# Designing a minibinder for a DUF559 domain-containing protein

The target is a DUF559 domain-containing protein from the Parcubacteria group.

Target sequence: MAKVFNKKEQIPIRKRLRNNITKSEMILWKYLKGSQMNGWKFRRQQGIGNYIVDFYCPDLKIVVEVDGLTHSEEVVFEKDEVRQEYLENLGLKVVRYNSQDIFYKINDVLEGLYNICLELSKANV

Starting binder: QSELERMLEALLPMLERIIAELEANGGSFGEYSDDDDSEEDKILVAARWASIRVKRAIKELRQ

Predicted structure:
Amino acid sequence: MAKVFNKKEQIPIRKRLRNNITKSEMILWKYLKGSQMNGWKFRRQQGIGNYIVDFYCPDLKIVVEVDGLTHSEEVVFEKDEVRQEYLENLGLKVVRYNSQDIFYKINDVLEGLYNICLELSKANV
Amino acid sequence: QSELERMLEALLPMLERIIAELEANGGSFGEYSDDDDSEEDKILVAARWASIRVKRAIKELRQ
Repeated sequence: MAKVFNKKEQIPIRKRLRNNITKSEMILWKYLKGSQMNGWKFRRQQGIGNYIVDFYCPDLKIVVEVDGLTHSEEVVFEKDEVRQEYLENLGLKVVRYNSQDIFYKINDVLEGLYNICLELSKANV
Repeated sequence: QSELERMLEALLPMLERIIAELEANGGSFGEYSDDDDSEEDKILVAARWASIRVKRAIKELRQ
């Protein structure tokens, strides 16, 4: 018996743009979930201080963020920098990928992330 | 070039072919969901991780 996908209501353009960011997060999660990257356990939508980050690996102290920002507005830049500084001051490594790289360059994203995580794992004392 | 390196280099295009075939069959982003892990999705994820590991092994053999 085939599962029926949930039908989505017609979505305004602004909601479709936000849904594309959500889709890229879900694509990346397909590769990270279940400790599939070298046994490292990632958590999704992790609260850290006043922020909710897209992905977090406690053992590596790494935060992975996905955004769809193609044009930066001044306010958006300032909030991103404050967020990143806060997380880095907690000792967390923060890496960020845009949604287009996940859609169209996923192999490069995964290779790069794997290398960063491997370096972090070697730095454990 | 060692025989092991040659074998790994031959394996990589086969994995990339598998990835390309699976992406052509299920390349829609419109209905993606965490709860809809098909067997083809699991194979795609496994193949892509395998290709990354093969690339790393080749690089290590070349130093």

All structures and binding effects described here are computed predictions, not measurements.

## Round 1

Problem: The starting binder is the first reference, the design to beat. Does Ser33→Asp/Asp41→Glu/Lys55→Arg/Arg56→Gln make it a weaker binder?

Solution: No, predicted binding is about the same, so the reference stays. On the binder's second helix, Glu41 keeps the salt bridge to target Lys30, but Arg55 loses the one to target Glu111. Gln56 still lies against target Tyr114, trading a hydrogen bond to Asn115 for packing on Leu118. Asp33, in the binder's loop, makes no lasting contact.

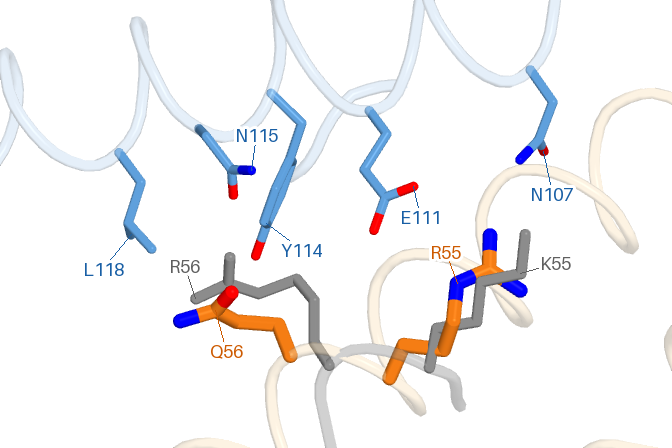
Arg56→Gln/Lys55→Arg near target Glu111, Tyr114, Asn115 and Leu118, with old side chains gray, new ones orange and target residues blue. In every panel, a dashed line is a polar contact in that particular model; some don't hold up in repeat predictions, and the text doesn't count them.

## Round 2

Problem: Is predicted binding preserved, improved, or reduced following Phe29→Ser/Asp37→Leu?

Solution: Preserved, and the reference stays. In the loop, Ser29 gives up packing on target Ile27, while Leu37 replaces salt bridges to target Lys30 and Lys33 with nonpolar contact on Lys30. Binder Ile52 and Arg53 gain packing on target Tyr114, which may compensate.

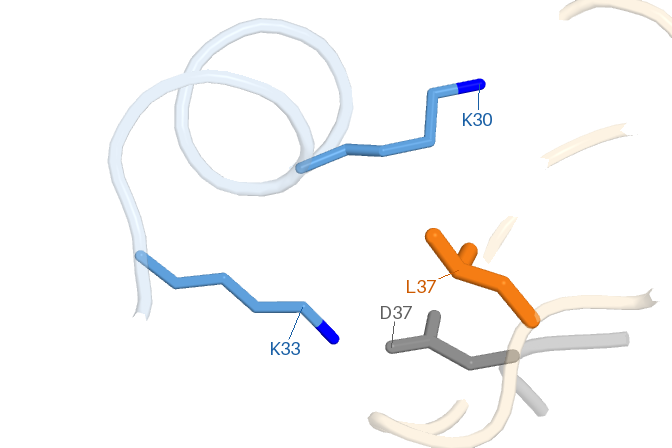
Asp37→Leu beside target Lys30 and Lys33.

## Round 3

Problem: Relative to the reference, would Asp36→Ile/Arg56→His be expected to raise or lower binding?

Solution: Raise it, most likely, and this becomes the reference. Binder Asp36 only grazed target Lys30, whereas Ile36 makes a backbone hydrogen bond to it. His56 drops the bond to target Asn115 and packs on Tyr114 and Leu118, plausible partners for a flat ring.

Elsewhere, binder Glu31 gains hydrogen bonds to target Asn20 and Tyr104 and packing on Phe103, while binder Asp37 loses its bridge to Lys30. The loop may be settling differently, but neither substitution can be credited alone.

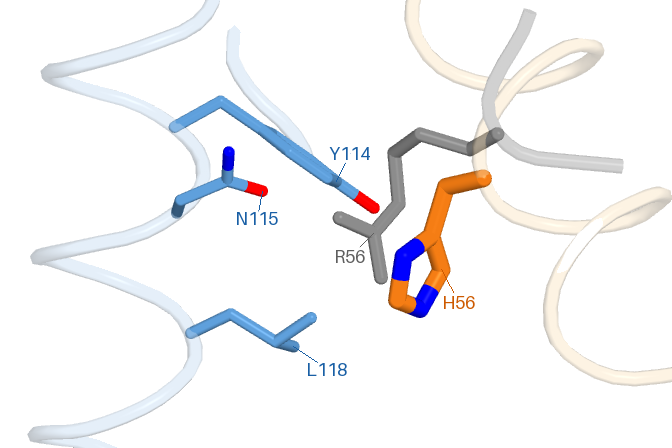
Arg56→His beside target Tyr114, Asn115 and Leu118.

## Round 4

Problem: Tell me if Arg48→Trp/His56→Ile compromises predicted binding.

Solution: Yes, severely, and the reference stays. The variant cannot be placed reliably on the target, so its contacts are unknown. In the reference, helix residue Arg48 hydrogen-bonds to target Tyr31 and packs on Tyr31 and Ile106. A rigid tryptophan may be unable to copy that flexible reach, though His56's ring is lost too.

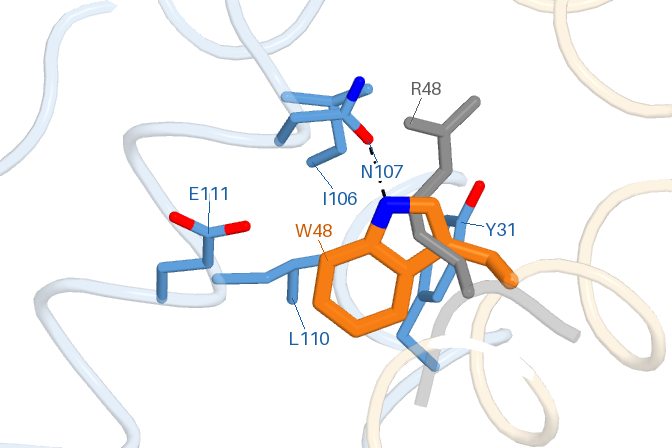
Arg48→Trp among target Tyr31, Ile106, Asn107 and Leu110.

## Round 5

Problem: What does Arg48→Leu/Trp49→Phe do to predicted binding?

Solution: It weakens it greatly, so the reference stays. Leu48 packs on target Asn107 and Leu110 but leaves Tyr31. Binder Trp49 hydrogen-bonded to the backbone of target Tyr31 and packed on Tyr31, Gln36, Met37, Leu110 and Tyr114. The smaller Phe49 lacks a ring NH and loses that bond along with Leu110 and Tyr114. Staying hydrophobic appears insufficient for this pair.

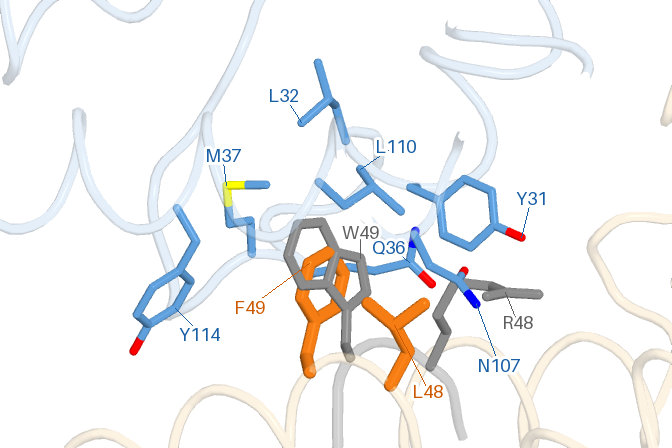
Trp49→Phe/Arg48→Leu near target Tyr31, Met37, Leu110 and Tyr114.

## Round 6

Problem: Does Glu31→Asn/Asp41→Glu/Leu44→Tyr/Arg53→Trp make this a weaker binder?

Solution: Yes, it is predicted to be much weaker, and the reference stays. Asn31 loses the loop's hold on target Asn20, Lys23, Phe103 and Tyr104, and binder Phe29 and Ile36 also shed contacts. On the helix, Glu41 still bridges to target Lys30, Tyr44 still only brushes Tyr31, and Trp53 still meets Tyr114. A loosened loop is a possible cause.

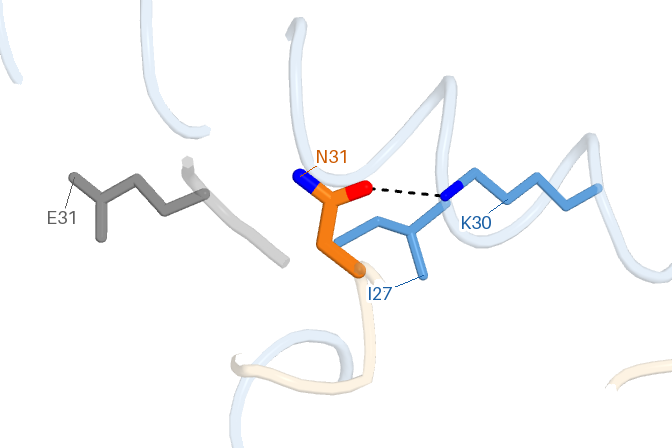
Glu31→Asn near target Ile27 and Lys30, with the old binder overlaid on the new pose.

## Round 7

Problem: Is predicted binding preserved, improved, or reduced following Glu31→Asp/Tyr32→Phe/Asp34→Ile/Arg53→Pro?

Solution: Reduced, and the reference stays. The shorter Asp31 keeps none of the glutamate's contacts, while Phe32 and Ile34 only skim target Lys23. Pro53 still packs on target Tyr114, but proline lacks the backbone NH that a helix needs and may strain it.

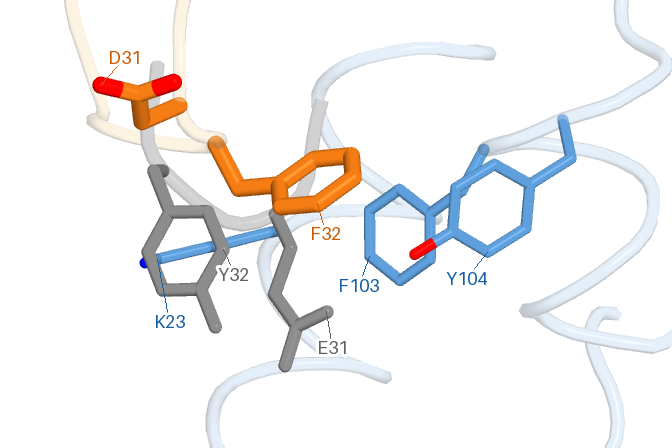
Glu31→Asp/Tyr32→Phe near target Lys23, Phe103 and Tyr104, with the old binder overlaid on the new pose.

## Round 8

Problem: Would Asp37→Ala/Arg48→Lys/Ile52→Lys/Arg53→Met be expected to raise or lower binding?

Solution: Lower it, most likely by a wide margin, and the reference stays. No dependable bound structure emerges. In the reference, binder Asp37 pairs with target Lys33, Arg53 rests on Tyr114, and Ile52 packs on Leu110, Glu111 and Tyr114. Lys52 would bring a charge into that largely nonpolar patch, and Lys48 keeps arginine's charge without its broad hydrogen-bonding tip. Either could contribute.

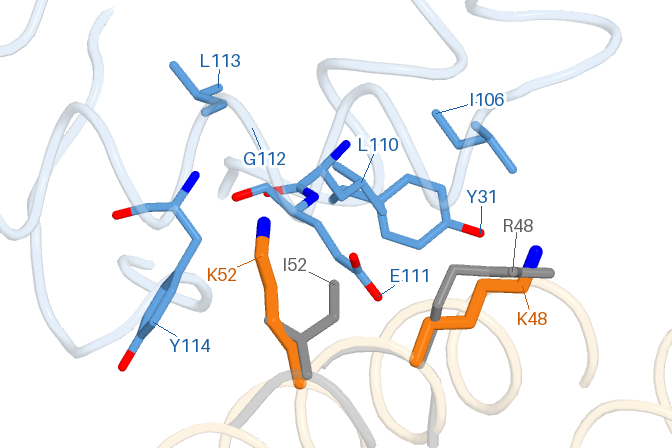
Arg48→Lys/Ile52→Lys near target Tyr31, Leu110, Glu111 and Tyr114, with the variant overlaid on the earlier design's pose.

## Round 9

Problem: Tell me if Gly27→Ile/Glu31→Asp compromises predicted binding.

Solution: No, it is intact, and the reference stays. Binder position 27 has no stable contact either way. Asp31 again loses the glutamate's contacts, while binder Asp37 regains its bridge to target Lys30. Those Glu31 contacts therefore look dispensable, and their loss alone is unlikely to explain rounds 6 and 7.

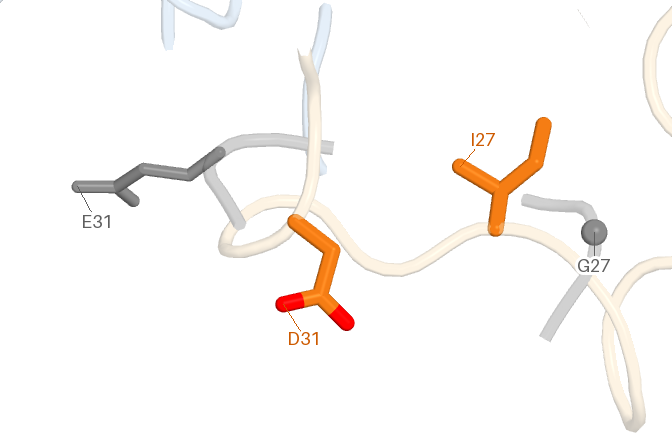
Glu31→Asp/Gly27→Ile, with the old binder overlaid on the new pose and no target residue near enough to draw.

## Round 10

Problem: What does Val45→Tyr/Arg48→Tyr do to predicted binding?

Solution: It weakens it sharply, so the reference stays. Like the valine, helix residue Tyr45 packs on target Lys30 and Tyr31. Tyr48 spreads across target Tyr31, Ile106, Asn107 and Leu110 but lacks arginine's hydrogen bond to Tyr31. Binder Phe29 and Glu31 also lose contacts, suggesting that the bulky rings disturb the overall fit.

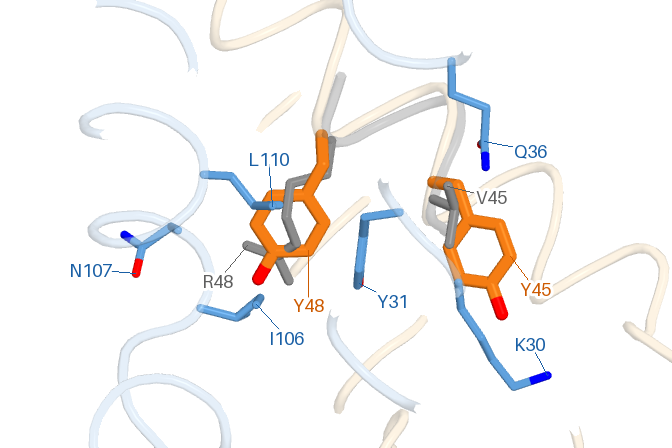
Arg48→Tyr/Val45→Tyr near target Lys30, Tyr31, Ile106 and Leu110.

## Round 11

Problem: Does Ser33→Ala/Asp37→Glu/Val45→Leu/Ile52→Val make this a weaker binder?

Solution: Yes, it is predicted to be weaker, and the reference stays. Ala33 exchanges a backbone hydrogen bond to target Lys23 for packing on Met26, and binder Glu31 loses contacts. Glu37, Leu45 and Val52 all keep their partners. Small size changes may alter how snugly the helix sits, but the contacts point to no single cause.

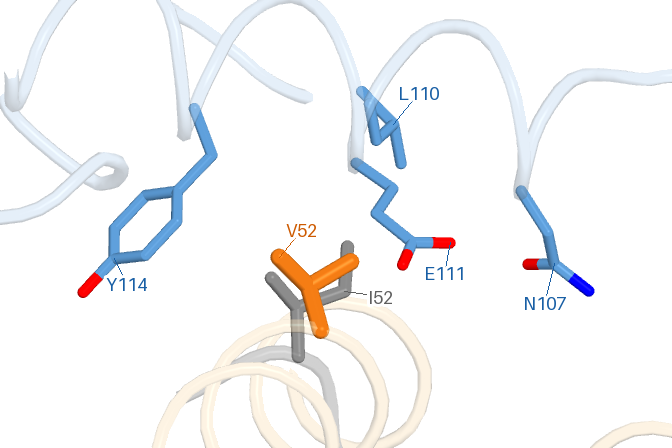
Ile52→Val beside target Leu110, Glu111 and Tyr114.

## Round 12

Problem: Is predicted binding preserved, improved, or reduced following Gly30→Asn/Tyr32→Glu?

Solution: Preserved, and the reference stays. Both loop positions are peripheral before and after: Asn30 grazes target Ile27 and Phe103, and Glu32 grazes Lys23. Binder Glu31 loses its hydrogen bonds to target Asn20 and Lys23, again suggesting that they are optional.

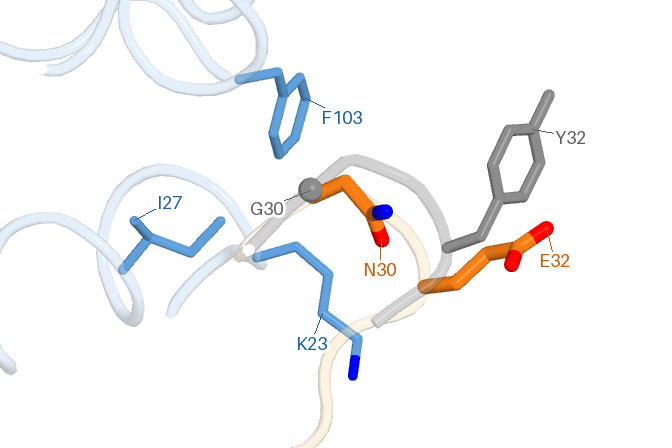
Gly30→Asn/Tyr32→Glu near target Lys23, Ile27 and Phe103.

## Round 13

Problem: Would Val45→Asn/Ile52→Met/Lys55→Glu/His56→Phe be expected to raise or lower binding?

Solution: Lower it, most likely a great deal, and the reference stays. The complex is too uncertain to read contacts from. Asn45 puts a polar group where valine packed on target Lys30 and Tyr31, and Glu55 may repel lysine's former partner, target Glu111. Met52 and Phe56 reshape the surface that met target Tyr114. These effects cannot be separated.

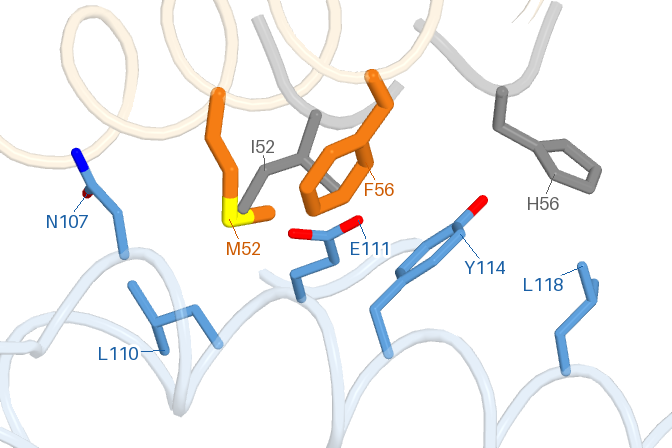
Ile52→Met/His56→Phe near target Leu110, Tyr114 and Leu118.

## Round 14

Problem: Tell me if Gly27→Val/Glu31→Pro/Glu39→Pro/Lys59→Arg compromises predicted binding.

Solution: It doesn't; it strengthens it, and this becomes the reference. Pro31 gives up the glutamate's hydrogen bonds and packs on target Phe103 and Tyr104. Its ring suits aromatic surfaces and may stiffen the loop. Helix residue Arg59 bridges to target Glu111, where the lysine had no lasting partner. Val27 and Pro39 make no stable contact.

Binder Asp35 and Asp37 also gain bridges to target Lys23 and Lys30 respectively, and Arg48 adds a hydrogen bond to target Asn107. The credit belongs to the combination.

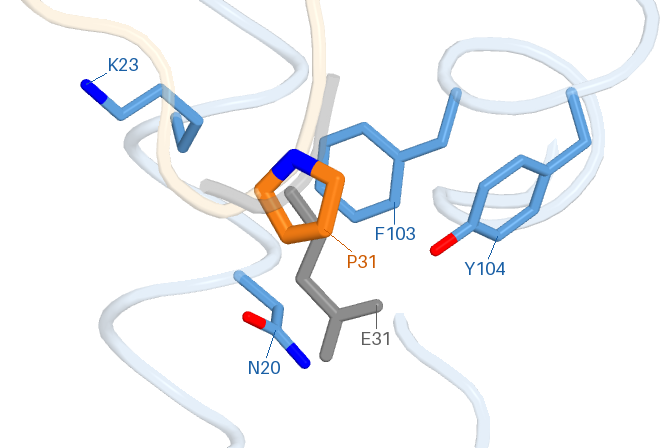
Glu31→Pro near target Asn20, Lys23, Phe103 and Tyr104.

## Round 15

Problem: What does Phe29→Trp/Asp35→Glu/Asp37→Glu/Arg59→Glu do to predicted binding?

Solution: It weakens it, so the reference stays. Trp29 keeps target Ile27 but leaves Lys30 and Tyr31. Glu35 loses target Lys23, and Glu37 holds Lys33 but not Lys30, so matching charge does not guarantee matching geometry. Glu59 reverses the charge that paired with target Glu111 and loses that bridge. The losses probably add up.

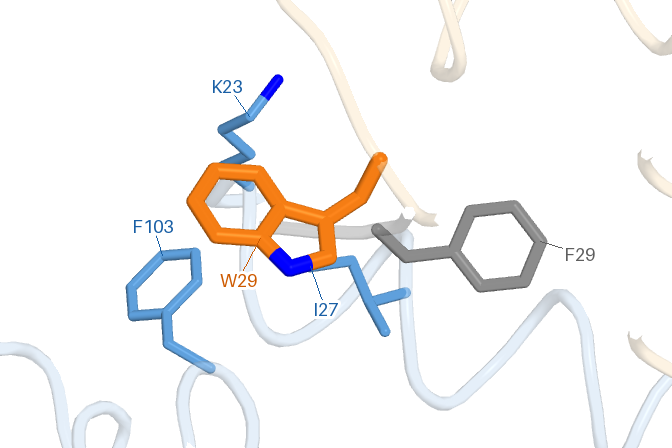
Phe29→Trp near target Lys23, Ile27 and Phe103, with the old binder overlaid on the new pose.

## Round 16

Problem: Does Asp34→Glu/Asp35→Val/Val45→Pro/Arg48→Asn make this a weaker binder?

Solution: Yes, it is predicted to be far weaker, and the reference stays. Glu34 loses a marginal contact, and Val35 swaps the bridge to target Lys23 for packing. Pro45 leaves target Lys30 and may distort the helix, and binder Asp41 loses its bridge to that lysine. The short Asn48 still hydrogen-bonds to target Asn107 but no longer to Tyr31.

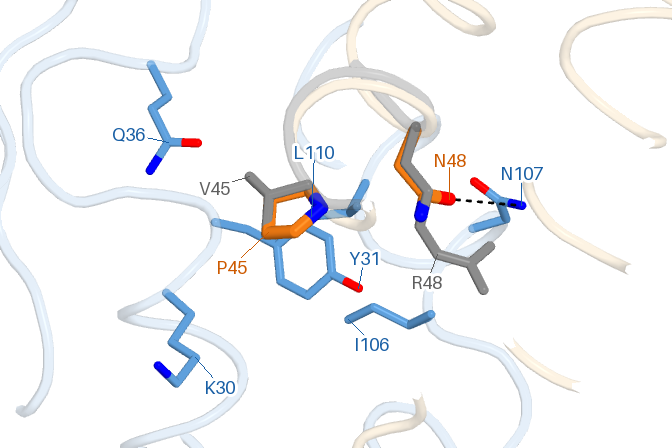
Arg48→Asn/Val45→Pro near target Lys30, Tyr31, Ile106 and Asn107.

## The resulting design

The best design comes from round 14 and carries Gly27→Val/Glu31→Pro/Asp36→Ile/Glu39→Pro/Arg56→His/Lys59→Arg. It is predicted to bind better than the start, with a confidently modelled interface.

Final binder: QSELERMLEALLPMLERIIAELEANGVSFGPYSDDIDSPEDKILVAARWASIRVKHAIRELRQ

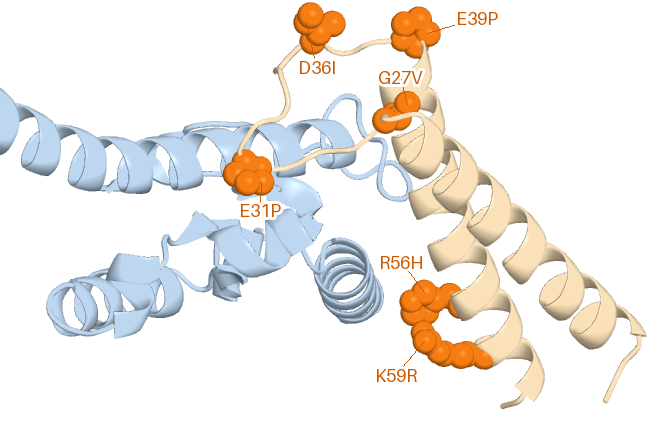
The whole final complex, with the target pale blue, the binder pale orange and side chains that differ from the start as orange spheres.

## What this target wants

The predictions favor a binder helix laid across target Tyr31, Leu110 and Tyr114. It carries compact, branched Val45 and Ile52, with Arg48 and Trp49 combining packing and hydrogen bonds to Tyr31. Every variant changing any of these positions fares worse, although none changes one alone. Further along, the favored design has His56 against target Tyr114 and Leu118, and positive Lys55 and Arg59 facing Glu111.

The loop is more forgiving. There the predictions favor Pro31 against target Phe103 and Tyr104, Phe29 against Ile27, and backbone hydrogen bonds from Ser33 and Ile36. Short acids at binder positions 35 and 37, joined by Asp41 on the helix, meet target Lys23, Lys30 and Lys33.

The predictions argue against replacing Arg48, shrinking Trp49, putting bulky or polar groups at 45 or a charge at 52, placing proline in the middle of the contact helix, and facing target Glu111 with acids.